The peptidyl-prolyl isomerase (PPIase FKBP-type) domain of trigger factor from *Ehrlichia chaffeensis* presents a mixed surface to a binder. Aromatic and aliphatic side chains lie close to lysines, an arginine and exposed backbone, so a binder must cover greasy area without leaving charges or polar groups unpaired. The parent sequence at the outset was a 73-residue helical minibinder. Every structure and every effect on binding described here is a computed estimate from a structure prediction model, plausible perhaps, but never measured.

Target sequence: SDKLVIDYQNKIKGKILRGGSAKDFVLVLGKGVALREFEDQLIGMKVGESKTFPLTFPNDYGMVHLAGKTTDMSVTVKSVYVMKGM

Starting binder sequence: SIEFLLSPRALAFIPLILGPKEFRKILKQATPEQIEKMEKLIIRMLDDEENFDENFEKFRKVIQEVIEKIANQ

The predicted pose of the binder on its target:
């Protein structure tokens, strides 16, 4: 499993969602600590690469106005580390 | 408590790359001190709009600490 350091920004209709952005966020793939749809979009991304993609929130998401909604997620990969003990 | 952190009110504050399932997994790996800190920060975010951004950043940092712990397992 890879550990990534990313910046991300989540928007609806061109506006950044409150709590929807971060810089230097540490994420590990394959350990179930981020939405699967989000993780799947990061597979194969290279350091310095940016990607914008639709992200659909689960129907049981805690913010009811986002449950089942699709947003525009932008991600920049800043670092990739291969985790020991894989 | 973990029960409070998984309530609808608290789930409104989790980083928008996580769902309730993912947050539950993170909470199972958090220390009691980290659980208490997250609870206090959510209460501050509910009560103190002026300092929302600062408290959210602190909350996100605790989540990142636990994610880092999971990554090293």
């Amino acid at each position: 499993s890879d550990k990534l350091v990313i910046d991300y920004q989540n928007k609806i209709k061109g506006k950044i969602l409150r709590g929807g952005s971060a810089k230097d966020f540490v994420l590990v793939l394959g350990k179930g600590v981020a939405l699967r749809e989000f993780e799947d979009q990061l597979i194969g991304m290279k350091v310095g690469e940016s990607k914008t993609f639709p992200l659909t929130f689960p129907n049981d998401y805690g913010m009811v106005h986002l449950a089942g909604k699709t947003t525009d997620m932008s991600v920049t990969v800043k670092s990739v580390y291969v985790m020991k003990g894989m | 408590s973990i029960e409070f952190l998984l309530s609808p009110r608290a789930l409104a504050f989790i980083p928008l790359i996580l769902g309730p399932k993912e947050f539950r997994k993170i909470l199972k790996q958090a220390t009691p001190e980290q659980i208490e800190k997250m609870e206090k920060l959510i209460i501050r975010m509910l009560d103190d709009e002026e300092n929302f951004d600062e408290n959210f950043e602190k909350f996100r940092k605790v989540i990142q600490e636990v994610i880092e712990k999971i990554a090293n397992q």

In the starting model, binder loop residues L16 and I17 reached the target's hydrophobic residues, L16 near F57, Y61 and L66, and I17 near Y8, F25 and F38. Binder helix 3 lay along target residues K31 to L35. Binder helix 5 crossed F25 and ended near K3, where E68 formed a salt bridge.

**Mutant I17Y**

The mutation I17Y, in the loop before binder helix 3, was predicted to be harmful, and I17 was kept. The isoleucine had sat against target Y8, F25 and F38, with a backbone hydrogen bond to L35. Tyrosine kept all of these and also touched L27 and A34, yet the modelled interaction got weaker. The site probably had little room for a larger side chain carrying a polar hydroxyl.

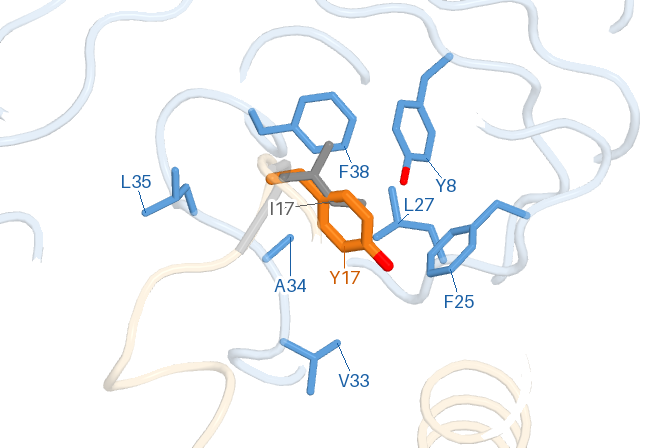
Close-up of I17Y, with the old side chain in gray, the new one in orange and target residues, including Y8, F25, L35 and F38, in blue. The close-ups each come from a single predicted structure, whose polar contacts are dashed; the text goes by what most predictions agree on, which may be fewer bonds.

**Mutant L16F + E68D + Q73E**

This mutant combined L16F in the binding loop, E68D near the end of helix 5 and Q73E at the C-terminus. Predicted binding was reduced, and none of the three was retained. F16 covered more of the target than L16 had, adding N10, R18 and M63. D68, however, no longer paired with target K3 and rested against V26 instead, while position 73 stayed at the margin near K31. The lost charge pairing, aspartate being the shorter acid, may have outweighed the added aromatic contact, but the mutations were not tested apart.

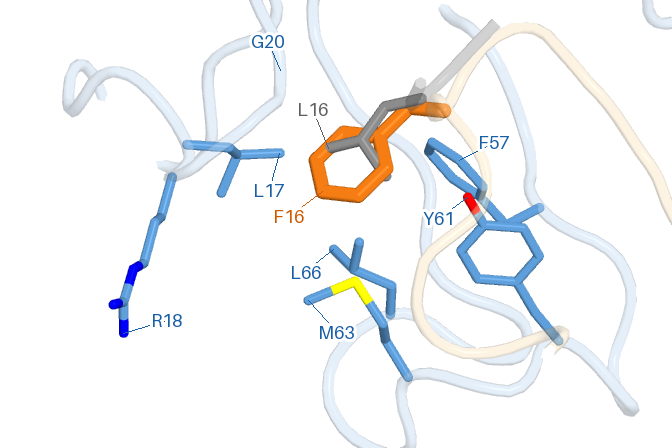
Close-up of L16F beside target residues L17, R18, F57, Y61, M63 and L66.

**Mutant E49M + R60F + Q64F**

Here E49M, in the loop before helix 5, was joined to R60F and Q64F within that helix. The modelled interaction got weaker, and the parent sequence stood. E49 had formed a salt bridge with target R18; M49 made no lasting contact, although binder D53 took over the pairing with R18. F60 left A22 and F25 for G19. F64 still lay on F25 but could not replace the side-chain hydrogen bond that Q64 had made to the backbone of D24. Loss of polar pairing is a likely contributor, though the share of each mutation is unknown.

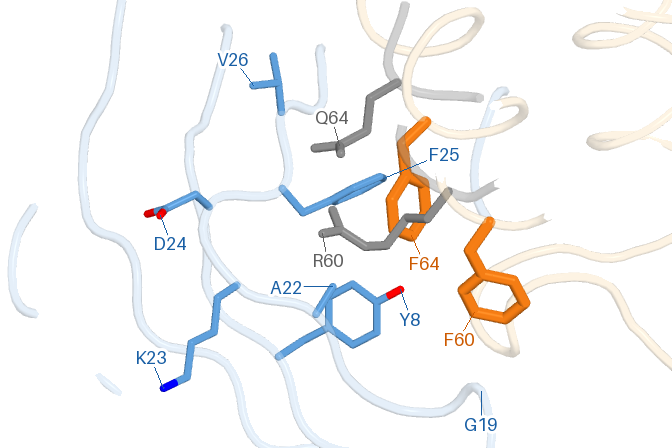
Close-up of Q64F and R60F near target residues G19, A22, D24, F25 and V26.

**Mutant P15V**

P15V, in the loop just ahead of L16, was predicted to be harmful and was not carried forward. P15 had only grazed the target, whereas V15 settled against Y8 and F25. The cost appeared next door: binder L16 lost its contacts with F57, Y61 and L66. The likely reason is that the small hydrophobic gain at position 15 did not repay the larger one given up by L16.

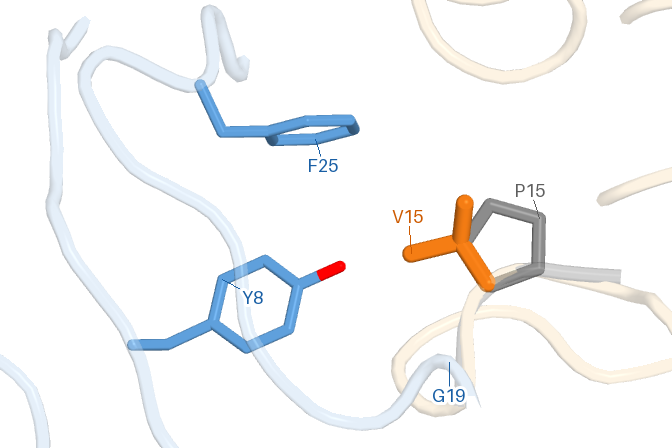
Close-up of P15V, showing target residues Y8, G19 and F25.

**Mutant I42V**

The mutation I42V, in binder helix 4, left predicted binding essentially unchanged, and isoleucine stayed in the parent sequence. Neither side chain had a lasting contact with the target. That fits a harmless result: the swap removed a little hydrophobic bulk at a position away from the interface.

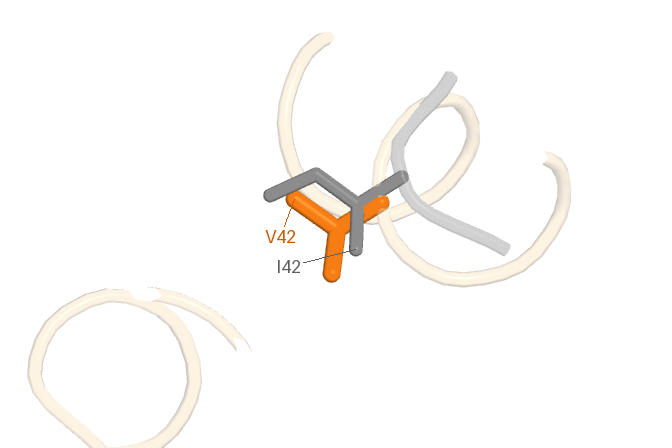
Close-up of I42V, where no target residue lies close enough to be drawn.

**Mutant L18M**

L18M, in the loop leading into helix 3, was predicted to be helpful, and M18 became part of the parent sequence. The backbone of residue 18 kept its hydrogen bond to target Y61, and the new side chain gained no listed contact of its own. The one recorded change was at neighbouring L16, whose backbone now formed a hydrogen bond to N10. Whether that bond accounts for the gain is uncertain, since the contacts offer no direct role for the methionine side chain.

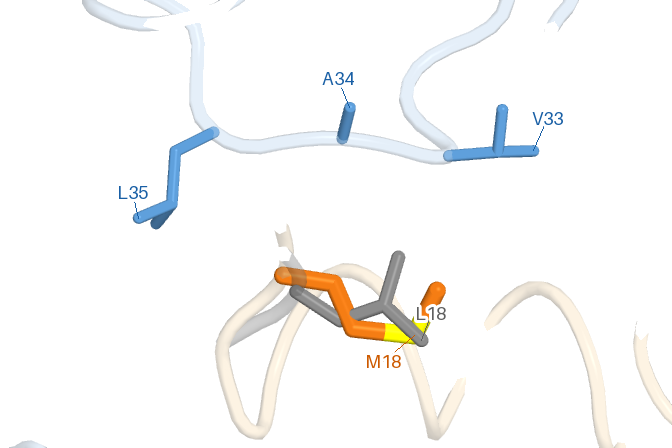
Close-up of L18M near target residues V33, A34 and L35.

**Mutant A12E + L16V + I17P**

A12E in helix 2 was combined with L16V and I17P in the binding loop. Predicted binding was reduced, so the parent sequence, with M18, was unchanged. E12 remained at the edge of the site near M63. P17 kept the contacts of I17 with Y8, F25 and F38. V16 changed most: it lost L17, G20 and L66, and its backbone hydrogen bond moved from N10 to Y8. Valine's smaller side chain probably filled this hydrophobic area less well, although the other two mutations could also have contributed.

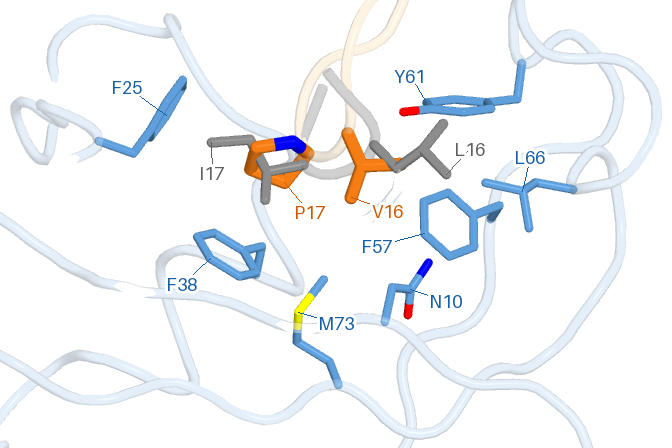
Close-up of L16V and I17P among target residues N10, F25, F38, F57, Y61 and L66.

**Mutant I26M**

I26M, in binder helix 3, was predicted to be harmful and was dropped. I26 had lain against target V33, a contact that the methionine did not hold. The backbone hydrogen bonds from L16 to N10 and from Q73 to K31 also disappeared. Methionine is hydrophobic too, so greasiness alone was evidently not enough; its longer, more flexible chain may have suited the space beside V33 poorly.

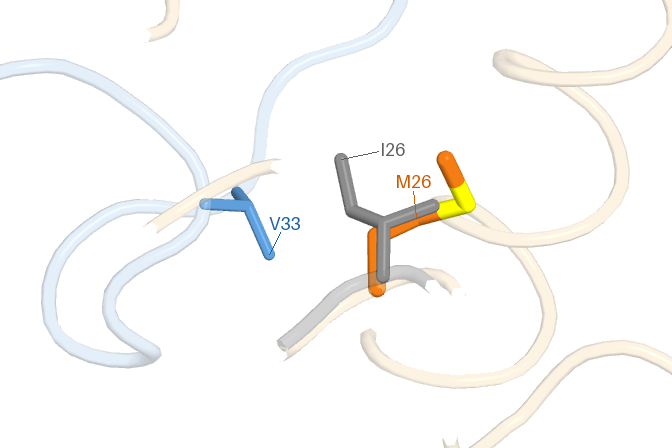
Close-up of I26M facing target residue V33.

**Mutant I26A**

At the same position, I26A made the modelled interaction much weaker, and I26 again remained. Alanine lost the contact with V33, while elsewhere binder I14 came away from Y61 and L16 lost its backbone hydrogen bond to N10. The probable reason is size: alanine is too small to fill the space that isoleucine had occupied against the valine.

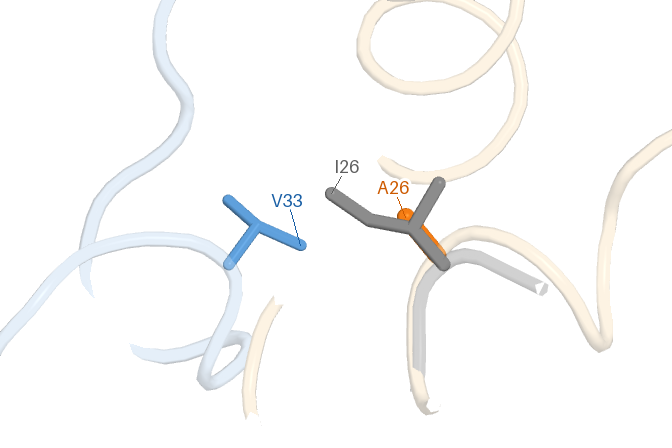
Close-up of I26A facing target residue V33.

**Mutant E22F + Q64N + I67R**

This mutant carried E22F in helix 3 with Q64N and I67R in helix 5. Predicted binding was greatly reduced, and all three mutations were set aside. In the parent sequence, E22 lay along G32 to L35, Q64 on F25, and I67 on F25, L27 and V33. The model no longer placed the mutant reliably on the target, so its new contacts cannot be read. A positive charge at position 67, amid hydrophobic neighbours, is one plausible cause, but the mutant does not separate it from the other two.

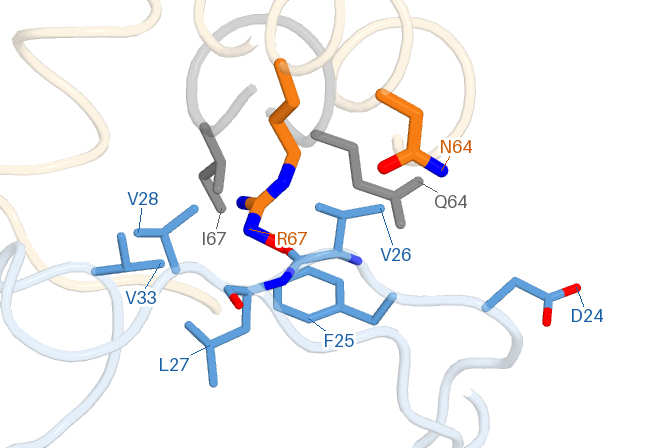
Close-up of I67R and Q64N near target residues D24, F25, V26, L27 and V33.

**Mutant I17P + P20F + I26L**

I17P in the loop was joined by P20F and I26L in helix 3. The combination was predicted to be strongly harmful, and the parent sequence was kept. P17 held the contacts of I17 and added A34. F20, by contrast, left Y61 and came only marginally near D60, and L26 lost V33. The lost hydrophobic contacts at positions 20 and 26 offer a likely explanation, with no way to divide the blame.

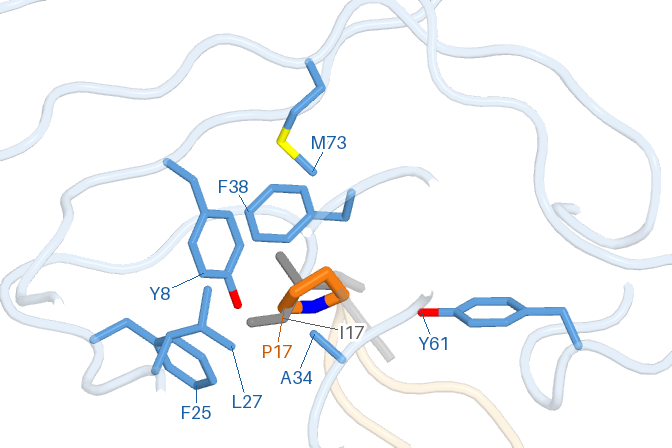
Close-up of I17P with target residues Y8, F25, L27, A34 and F38.

**Mutant A12E + K25N + Q64N**

A12E in helix 2, K25N in helix 3 and Q64N in helix 5 were introduced together. Predicted binding was improved, and all three entered the parent sequence. E12 stayed near M63. K25 had lain against K31 and G32; N25 instead used its side chain for a hydrogen bond to the backbone of G32. N64 kept F25 and gained V26, including a side-chain hydrogen bond to its backbone. Removing a positive charge from beside the target's K31 may have helped, but the gain belongs to the group, not to any one mutation.

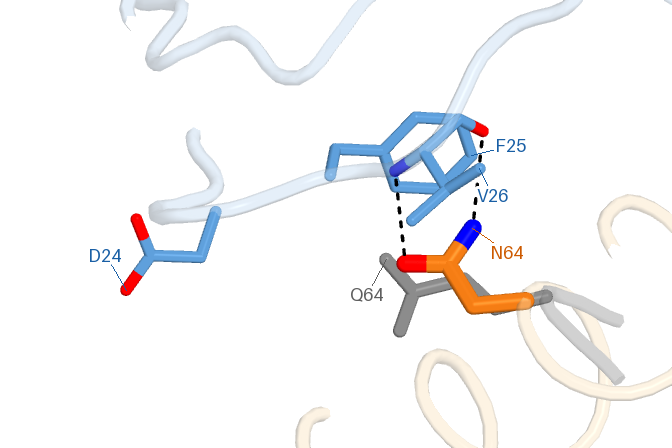
Close-up of Q64N beside target residues D24, F25 and V26.

**Mutant R60L**

R60L, in the middle of binder helix 5, was predicted to be helpful, and L60 joined the parent sequence. Both side chains lay on target A22 and F25, but leucine did so without a charge, which probably suits this hydrophobic surface better. Nearby, binder I63 now reached F25, and the N64 side chain gained a hydrogen bond to the backbone of D24.

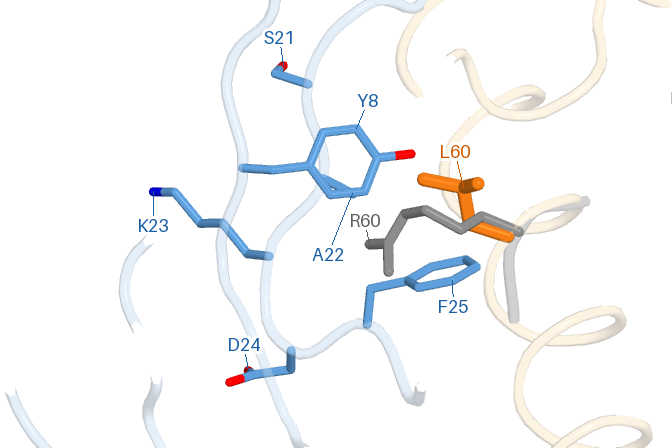
Close-up of R60L, showing target residues S21, A22, D24 and F25.

**Mutant E12W + I17Y + E22L**

E12W in helix 2, I17Y in the loop and E22L in helix 3 were tested as a set. The modelled interaction became far weaker, and the parent sequence did not change. W12 moved from M63 to H65. Y17 kept its earlier partners and added A34, while L22 lost L35. The side-chain hydrogen bond from N25 to the backbone of G32 also vanished, as did the backbone bond from M18 to Y61. Lost polar pairing probably mattered, whichever mutation caused it.

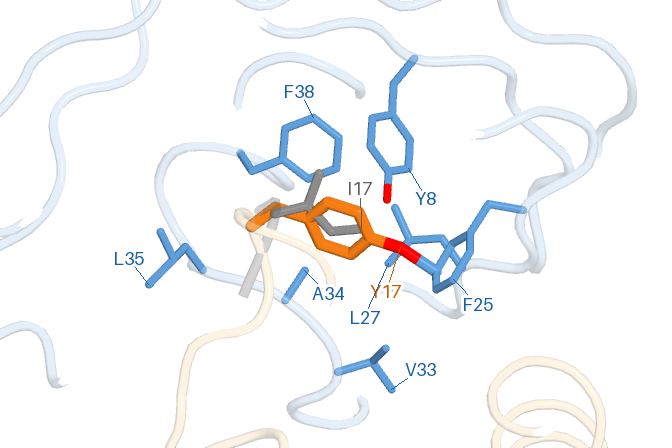
Close-up of I17Y near target residues Y8, F25, L27, A34, L35 and F38.

**Mutant E22F**

E22F, now alone in helix 3, was predicted to be strongly harmful, and E22 stayed. F22 still touched G32 and V33 but gave up A34 and L35. N25 lost its side-chain hydrogen bond to the backbone of G32, and the backbone bond to Y61 passed from M18 to L16. A bulky aromatic ring in place of a slimmer, charged side chain probably disturbed these neighbours.

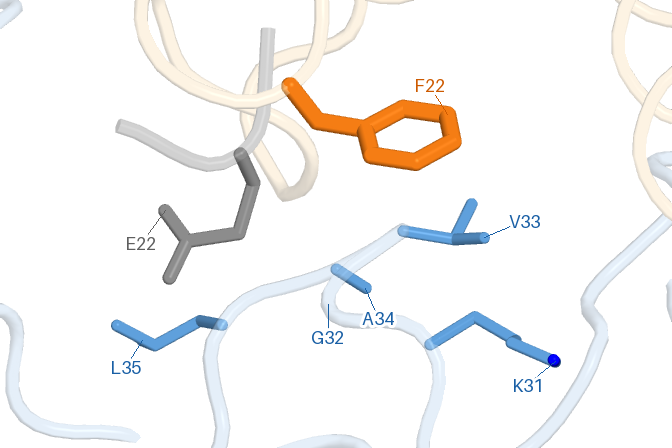
Close-up of E22F along target residues K31, G32, V33, A34 and L35.

**Mutant M18Q + E68Q + I70L**

The last mutant joined M18Q in the loop to E68Q and I70L in helix 5. Predicted binding was greatly reduced, and none was adopted. Q18 gained a side-chain hydrogen bond to the backbone of V33 and kept its backbone bond to Y61. Q68 still reached K3 through a hydrogen bond, but the salt bridge was gone, as was contact with V26. L70 only skirted K31 and V33. Loss of the negative charge opposite K3 is a reasonable suspect, though not an isolated one.

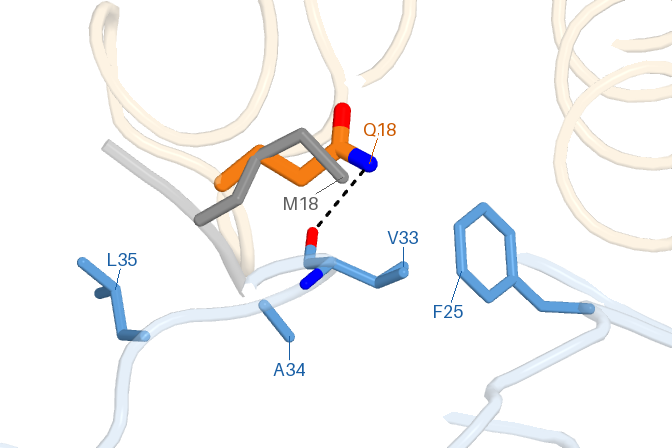
Close-up of M18Q near target residues F25, V33, A34 and L35.

**The best design**

The best design overall was the R60L mutant, which carried A12E, L18M, K25N, R60L and Q64N relative to the starting binder. Its predicted binding was far better than that of the start, with a confidently modelled interface.

Final binder sequence: SIEFLLSPRALEFIPLIMGPKEFRNILKQATPEQIEKMEKLIIRMLDDEENFDENFEKFLKVINEVIEKIANQ

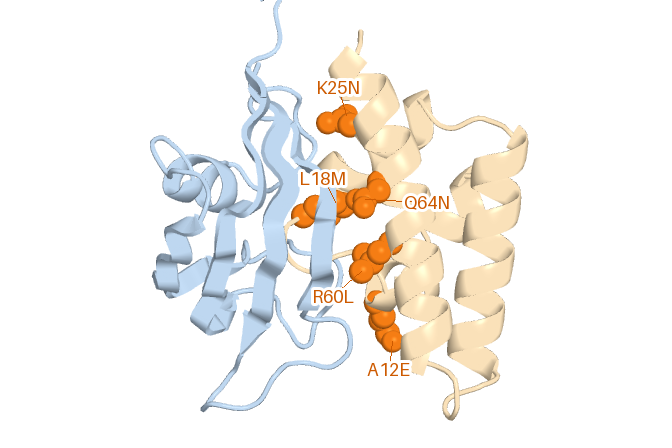
The whole final complex, with the target in pale blue, the binder in pale orange and the side chains that differ from the start as orange spheres.

**What the target favored**

The predictions favored a compact aliphatic core. I17 suited target Y8, F25 and F38 better than tyrosine did, and proline appeared there only in weaker combinations. I26 was the best choice tried against V33: methionine and alanine alone were both worse, and leucine occurred only in a poor combination. L16 looked valuable beside F57 and L66, though its replacements were never tested alone. P15 was better left in place, and M18 was preferred to leucine for reasons the contacts do not settle.

On binder helix 5, uncharged L60 suited A22 and F25, while N64 could pair with the backbone of D24 and V26. N25 could do the same at G32, but N25, N64 and E12 earned their places only as a group. The predictions also favored keeping E22 along G32 to L35, and a full-length acid at position 68 to pair with K3, although both shortened and neutral versions of E68 were tested only alongside other mutations.

The changes to avoid were an aromatic residue at position 22, extra bulk at position 17 and a smaller side chain at position 26. A positive charge at position 67 also looked risky, with the doubt that it was never tried by itself.